# Side chains at the interface of a cysteine methyltransferase minibinder

Our target is a cysteine methyltransferase from Bacillota.

Target sequence: MTRRELAELCLAFPDSYEDAPFHDPNWTVIRHRSNRKCFAMIYERSGNLCINLKCDPMRADFLCKVYEGIDPGYHMNKQHWITVIPDSDVPLDELYDILRESYERTRTHPRRAKKEEGEAT

Starting minibinder sequence: NINGSKFSTKEIFESPEFKEFEKKANELLKRMEDLRAKGEVDPSIEKRYEELLALQEEVLKKFPEEVLDAFIDDAKEELEKYRKWKAQ

Modelled complex:
């Protein structure tokens, strides 16, 4: 998988945009346009294409234990973020599922925005 | 946003300021999760979050705000969960 292909997978999610917050071109950050939060960080490290993704802490712990291609998030919160190597023992459908989770956990949720008004049934 | 980045990722991640921020952020986030899992309270959590914001300010003197956003967003979210749980 190429860096551009991986970025395009991320950019296929609604309301997403690509950002380059660093001087060097190695790190690409994918953000929600509505809240500017990052849900994916794409870079090359030690000859591997890598992506940092946000994940439920228990799922993150499980994924790091079962896949050689998944480690705790590089330069991220180790509890909620993982680093995935796409060209590894991680199936593509698992990568997509993790990417979807990262997107959903970081976007602004309508129900969450309405929670402060009360939680009437 | 290239205009906010005067530094390479190597310069940022290897800086003593970022390393201290990263360490403290990870320690605080882990502590909050452990407290919720054990059903315990630690009165220092609010102070440690304020200290993390002060470390963020030191890093921002050299680096763009966007670099640190993911850590602060995570810390803010976990602090909100901790506060709600504590208030029960």
């Amino acid at each position: 998988m190429t860096r551009r292909e991986l970025a395009e997978l991320c950019l296929a999610f609604p309301d997403s945009y690509e950002d380059a917050p660093f001087h060097d071109p190695n790190w690409t950050v994918i953000r929600h346009r509505s809240n500017r939060k990052c849900f994916a960080m794409i870079y090359e490290r030690s000859g591997n294409l890598c992506i940092n993704l946000k994940c439920d802490p228990m799922r993150a712990d499980f994924l790091c234990k079962v896949y050689e291609g998944i480690d705790p998030g590089y330069h991220m919160n180790k509890q909620h973020w993982i680093t995935v190597i796409p060209d590894s023992d991680v199936p593509l459908d698992e990568l997509y599922d993790i990417l979807r989770e990262s997107y959903e956990r970081t976007r602004t949720h309508p129900r969450r925005a309405k929670k402060e008004e009360g939680e009437a049934t | 946003n290239i205009n906010g980045s005067k530094f390479s990722t190597k310069e940022i991640f290897e800086s003593p300021e970022f390393k201290e921020f990263e360490k403290k952020a990870n320690e605080l986030l882990k502590r909050m999760e452990d407290l919720r899992a054990k059903g315990e309270v630690d009165p220092s959590i609010e102070k440690r979050y304020e200290e993390l914001l002060a470390l963020q300010e030191e890093v921002l003197k050299k680096f763009p705000e966007e670099v640190l956003d993911a850590f602060i967003d995570d810390a803010k979210e976990e602090l909100e969960k901790y506060r709600k749980w504590k208030a029960q």

Every structure and shift in binding here is a computer prediction, not an observation.

## Helix 2 and the binder's N-terminal region

We begin with K30Q, in the binder's helix 2, where the lysine only grazes target Q79. The predicted verdict on binding: no effect. Glutamine grazes Q79 too, so one marginal contact seems to replace another. The starting design remains our baseline.

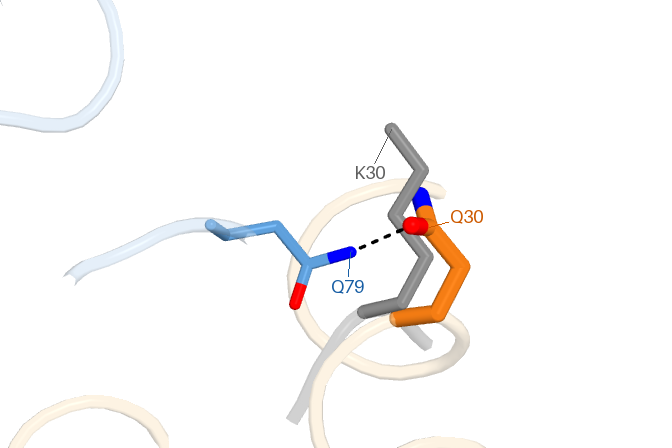
K30Q beside target Q79, with the old side chain in gray, the new one in orange and the target in blue. In every panel, a dashed line is a polar contact in that particular model; a bond that most other predictions lack is treated as absent in the text.

Next comes T9S, in helix 1. The threonine rests against target F22 and W27 and hydrogen-bonds to target D24 through both backbone and side chain. The computed effect on binding is positive, and this candidate becomes the baseline. Serine keeps all those contacts, while binder F13 now reaches target F22 and hydrogen bonds rearrange around target N77, K78 and Q79. Perhaps dropping the methyl while keeping the hydroxyl lets the helix settle more snugly.

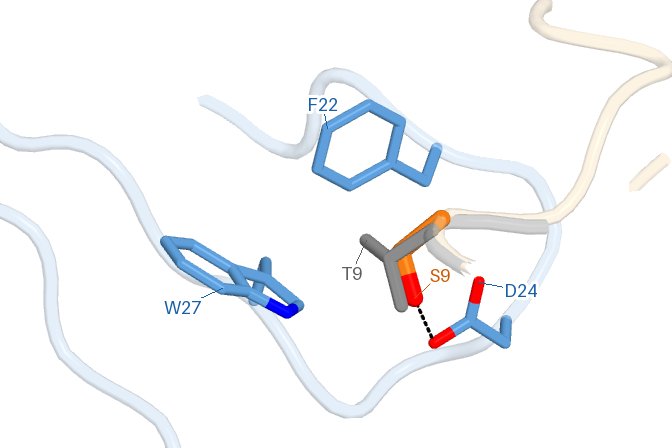
T9S with target F22, D24 and W27.

One turn along, F13V replaces a ring that lies against target F22, W27 and H75. Benchmarked against the baseline, the variant ranks far lower for predicted binding, so F13 stays. There is no reliable bound structure to inspect, but valine is probably too short to span those aromatic side chains.

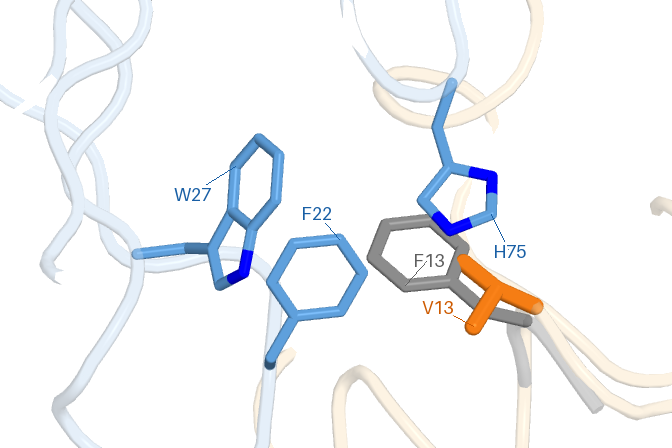
F13V with target F22, W27 and H75.

I2T takes us to the binder's N-terminal loop, where the isoleucine has no lasting contact with the target. If we introduce it, binding is expected to stay about the same. Threonine brushes target D19, A20 and P21, apparently too lightly to matter, and we keep I2.

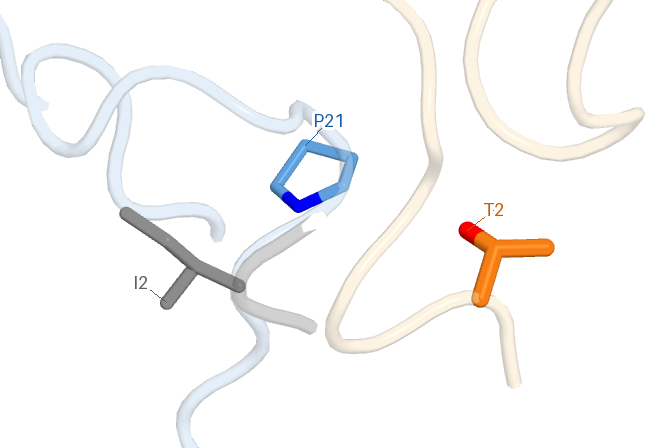
I2T near target P21, with the old binder superimposed on the new pose.

Now take S9V. The binder's serine, remember, touches target F22 and W27 and hydrogen-bonds to D24. Following this change, modelled binding is sharply reduced, and we keep the serine. Valine still meets both rings, but the bonds to D24 disappear, as does binder S8's contact with it. Since valine is about the size of the original threonine, the missing hydroxyl is the likely cause.

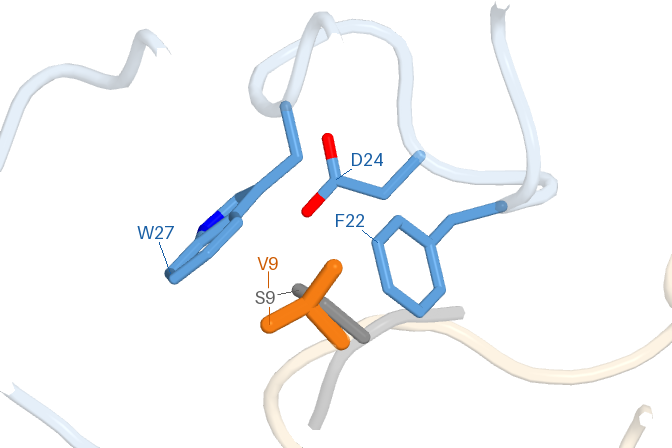
S9V with target F22, D24 and W27.

S9R puts a long, positive side chain in that same spot among target F22, D24 and W27. The predicted verdict: strongly unfavorable, so the baseline holds. No dependable pose emerges. You might imagine arginine pairing with D24, but it probably cannot fit where serine sits.

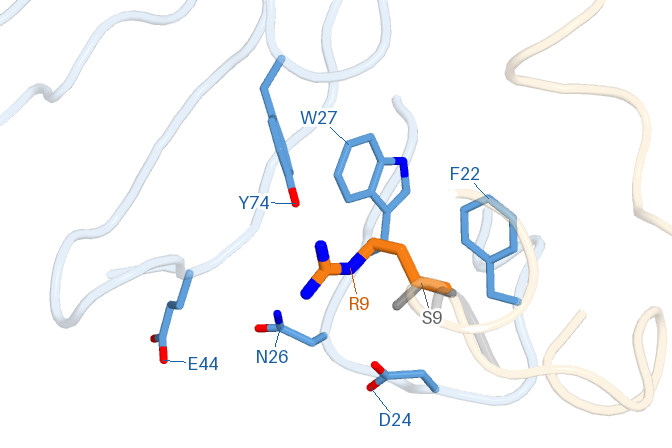
S9R with the target's F22, D24, N26, W27, E44 and Y74.

## The target loops around H80 and H23

Over in binder helix 4, E78V replaces a glutamate that leans on target H80 and hydrogen-bonds to it. The computed effect on binding is neutral, and E78 stays. Valine hardly reaches H80, but binder E33 picks up a hydrogen bond to that histidine, which may offset the loss.

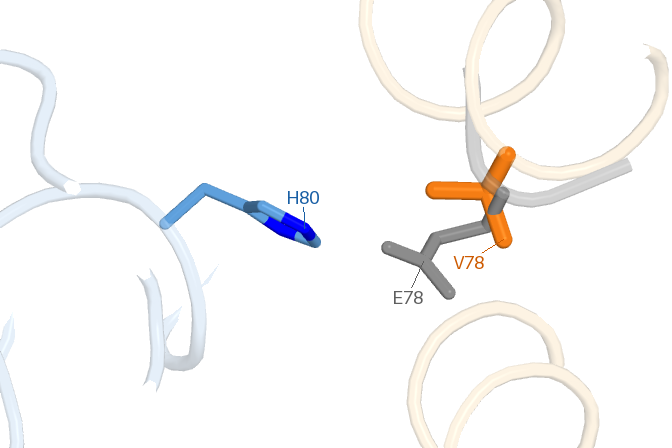
E78V beside target H80.

K30Y revisits helix 2, where the baseline's lysine now hydrogen-bonds to target Q79 through its backbone. Set against the baseline, this candidate ranks about equally for predicted binding. Tyrosine keeps that bond and lays its ring against Q79. With glutamine also neutral, the side chain here seems to matter little, and we keep K30.

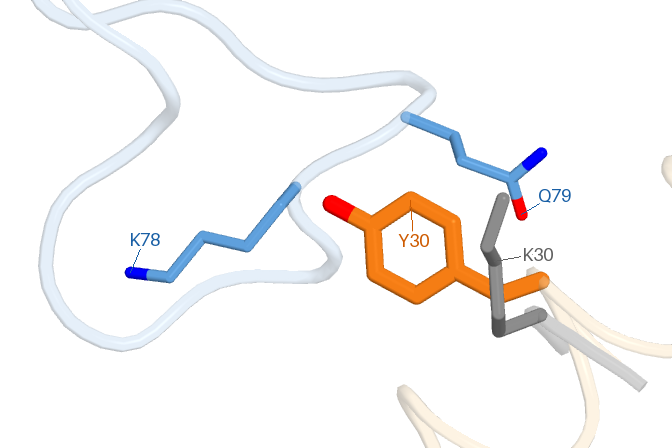
K30Y with target K78 and Q79.

F7I changes a binder loop residue whose backbone hydrogen-bonds to the backbone of target H23. If isoleucine goes in, binding is expected to weaken, so F7 stays. The backbone bond survives, but binder S8 loses touch with target D24, and binder E66 loses its salt bridge to target R36. Other contacts appear, so the explanation is uncertain; a side chain that branches close to the backbone may suit this loop poorly.

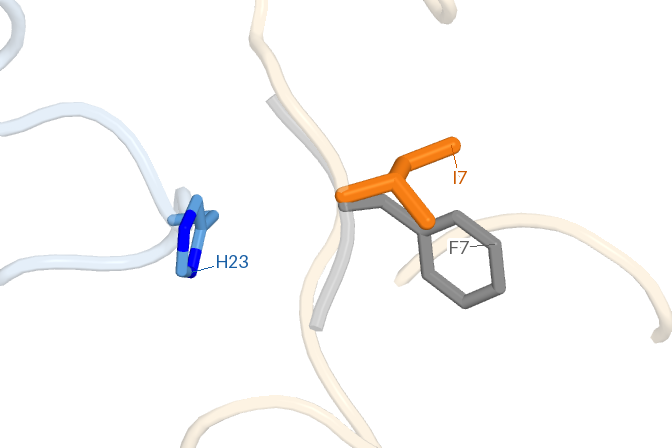
F7I beside target H23.

L29V shortens a helix 2 side chain that sits against target N77. Following the change, predicted binding is enhanced, and we carry V29 forward. Valine still touches N77, and binder S9 gains a hydrogen bond to target W27, although binder E66 gives up salt bridges to target R31 and R36. The smaller residue may let the binder seat differently, but the contacts don't clearly explain the gain.

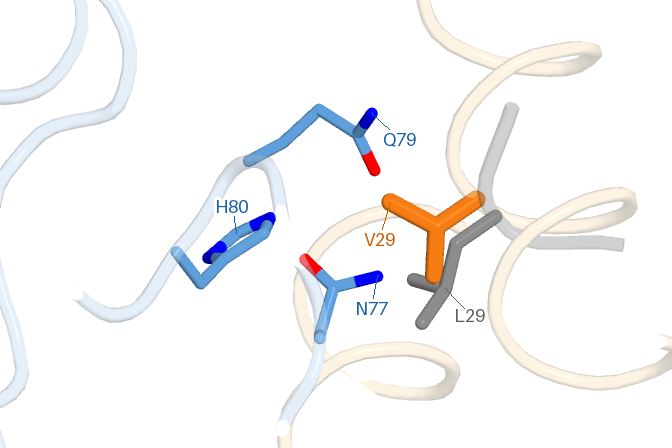
L29V with target N77, Q79 and H80.

Back in helix 1, I12F places a ring where isoleucine touches target F22. The modelled verdict: favorable, and F12 joins the baseline. The new ring also meets F22, and so does binder F7, while binder V67 loses its contact there. Salt bridges form from binder E65 to target R31 and from binder E66 to target R36. A plausible reading is that F22 is better enclosed by a cluster of aromatic rings.

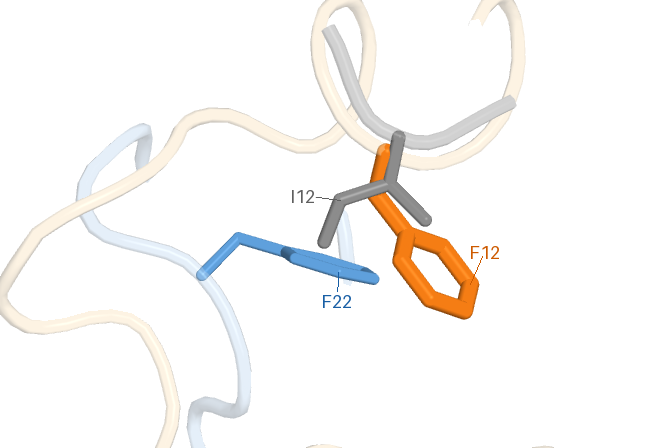
I12F beside target F22.

The next candidate combines F7Y and S8D in the binder's loop. F7 touches target F22 and holds its backbone bond to H23, while S8 only skims target F22, H23 and D24. The pair's computed effect on binding is neutral, and we adopt neither. Tyrosine preserves the phenylalanine's contacts. The aspartate hydrogen-bonds to target H23 and the backbone of D24, but also sits near D24's negative charge, so attraction and repulsion may cancel.

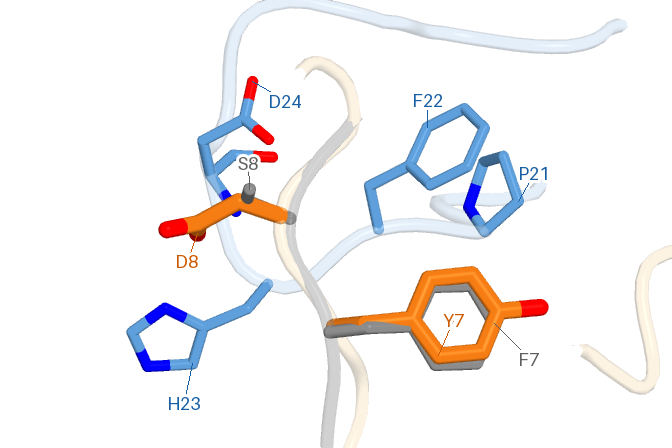
F7Y and S8D with target P21, F22, H23 and D24.

## Around target Q79, P21 and K37

E33H swaps a helix 2 glutamate that rests on target Q79. Compared with the baseline, the variant ranks about level for predicted binding, and we set it aside. Histidine makes only glancing contact with Q79, while binder K30 regains its backbone bond to that residue, possibly an even trade.

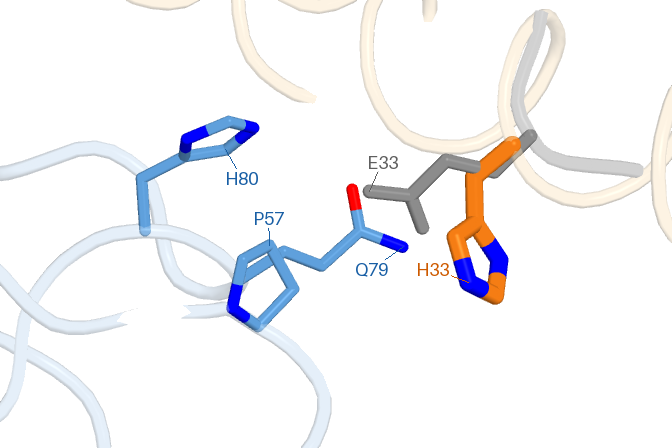
E33H with target P57, Q79 and H80.

I2N returns to the binder's N-terminal isoleucine, which has no steady partner on the target. If asparagine is introduced, binding is predicted to stay much as it is. It does lie against target P21 and hydrogen-bond to its backbone, but pinning down a flexible chain end may cost as much as those contacts provide. We keep I2.

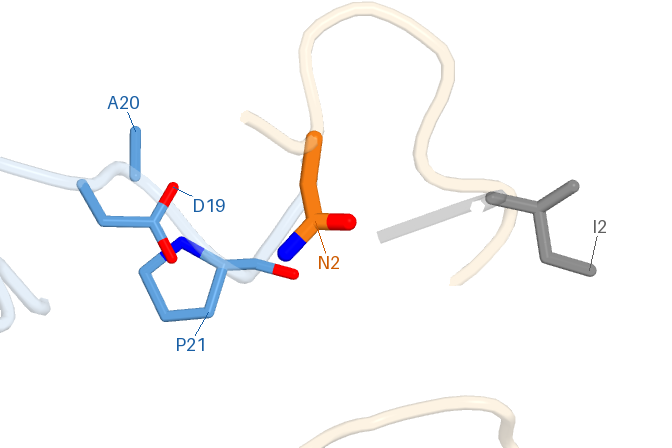
I2N near target D19, A20 and P21, with the old binder superimposed on the new pose.

In helix 4, D73G removes a side chain that lies along target K37 and forms a salt bridge with it. After this change, computed binding is greatly reduced, so D73 stays. Glycine makes no stable contact with the target, and binder E65 loses touch with target F22. Losing the K37 contact probably hurts, and glycine may also loosen the helix; this candidate cannot separate the two.

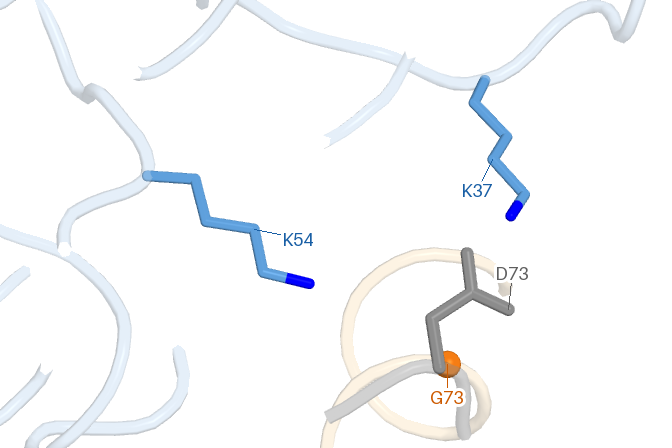
D73G with target K37 and K54.

## Binder loops near target F22, and helix 2

Here is F7Y alone, at the loop position that touches target F22 and pairs with the backbone of H23. The predicted verdict: no effect, and we keep F7. Tyrosine retains both contacts, though binder E65 loses its salt bridge to target R31. Taken with F7I, this suggests that the position prefers a ring. It also suggests that S8D does little on balance in the earlier pair.

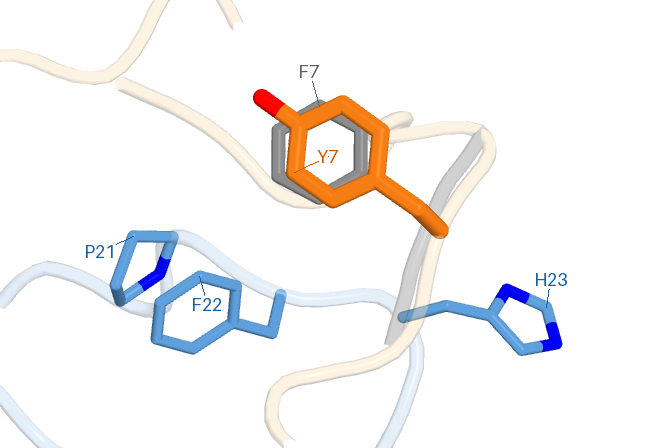
F7Y with target P21, F22 and H23.

Now E33M and E65I come together. Binder E33, in helix 2, touches target Q79; binder E65, in a loop, lies against target P21 and F22 and forms a salt bridge with R31. Their modelled effect on binding is positive, and both enter the baseline. Methionine keeps Q79 and reaches target P57, while isoleucine keeps P21 and F22 without the salt bridge. Elsewhere, binder E22 gains a salt bridge to target K78, binder D73 loses its own to K37, and binder F7 parts from target F22. Nonpolar side chains plausibly suit these proline-containing patches, but we cannot credit either change alone.

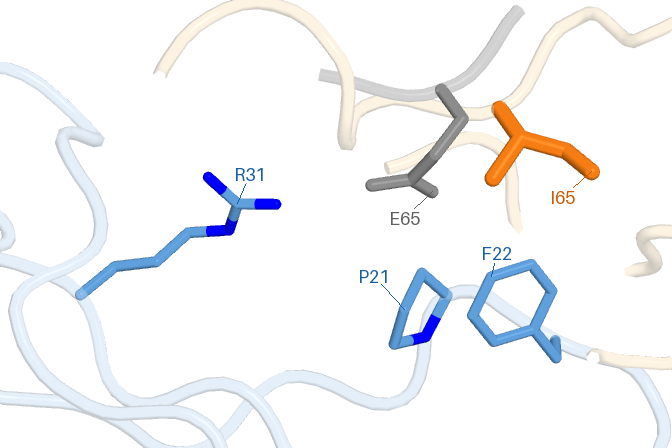
E65I with target P21, F22 and R31.

I65L then alters the branching of the binder side chain lying against target P21 and F22. Benchmarked against the baseline, it ranks about equally for predicted binding, and I65 stays. Leucine holds F22 but lets go of P21, which suggests some freedom of shape here.

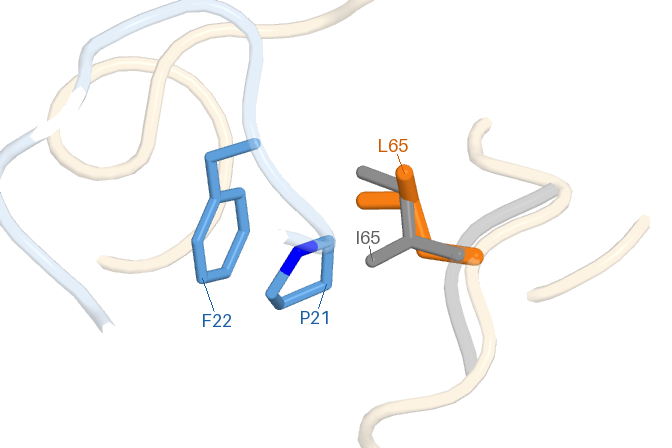
I65L with target P21 and F22.

## The whole interface

The best design overall carries T9S, I12F, L29V, E33M and E65I. It is predicted to bind far better than the start, and its interface is modelled with confidence.

Final sequence: NINGSKFSSKEFFESPEFKEFEKKANELVKRMMDLRAKGEVDPSIEKRYEELLALQEEVLKKFPIEVLDAFIDDAKEELEKYRKWKAQ

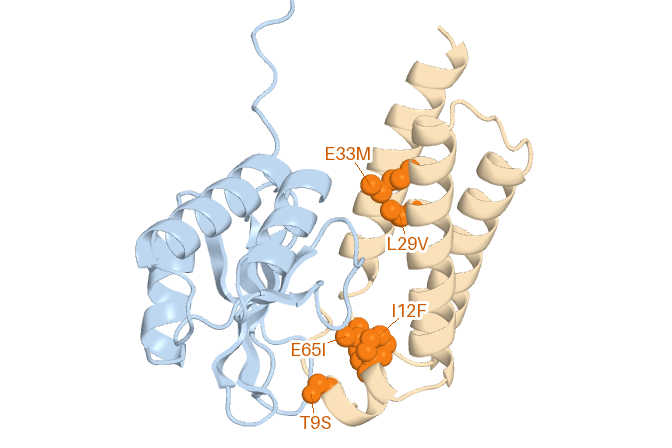
The final complex, with the target in pale blue, the binder in pale orange and the side chains that differ from the start as orange spheres.

So what does this target want? Around its F22, D24 and W27, the predictions favor a small hydroxyl-bearing residue at binder position 9, with serine ahead of threonine. They favor aromatic rings nearby: phenylalanine at 12 and 13, and either phenylalanine or tyrosine at 7, whose backbone pairs with target H23.

Along helix 2, they favor valine over leucine at binder position 29, against target N77. Methionine at 33 and a branched nonpolar residue at 65 are favored as a pair. In helix 4, they favor keeping aspartate at 73, which still touches target K37 in the final model, though without the salt bridge. Binder F71 lies against target H75, M76 and N77, and binder D74 and E77 pair with target K54, but no candidate tests those three positions.

The predictions argue most strongly against valine or arginine at binder position 9, valine at 13 and glycine at 73, and also against isoleucine at 7. They are indifferent to the changes tried at 2, 30 and 78, so an extra contact at those positions need not mean stronger predicted binding.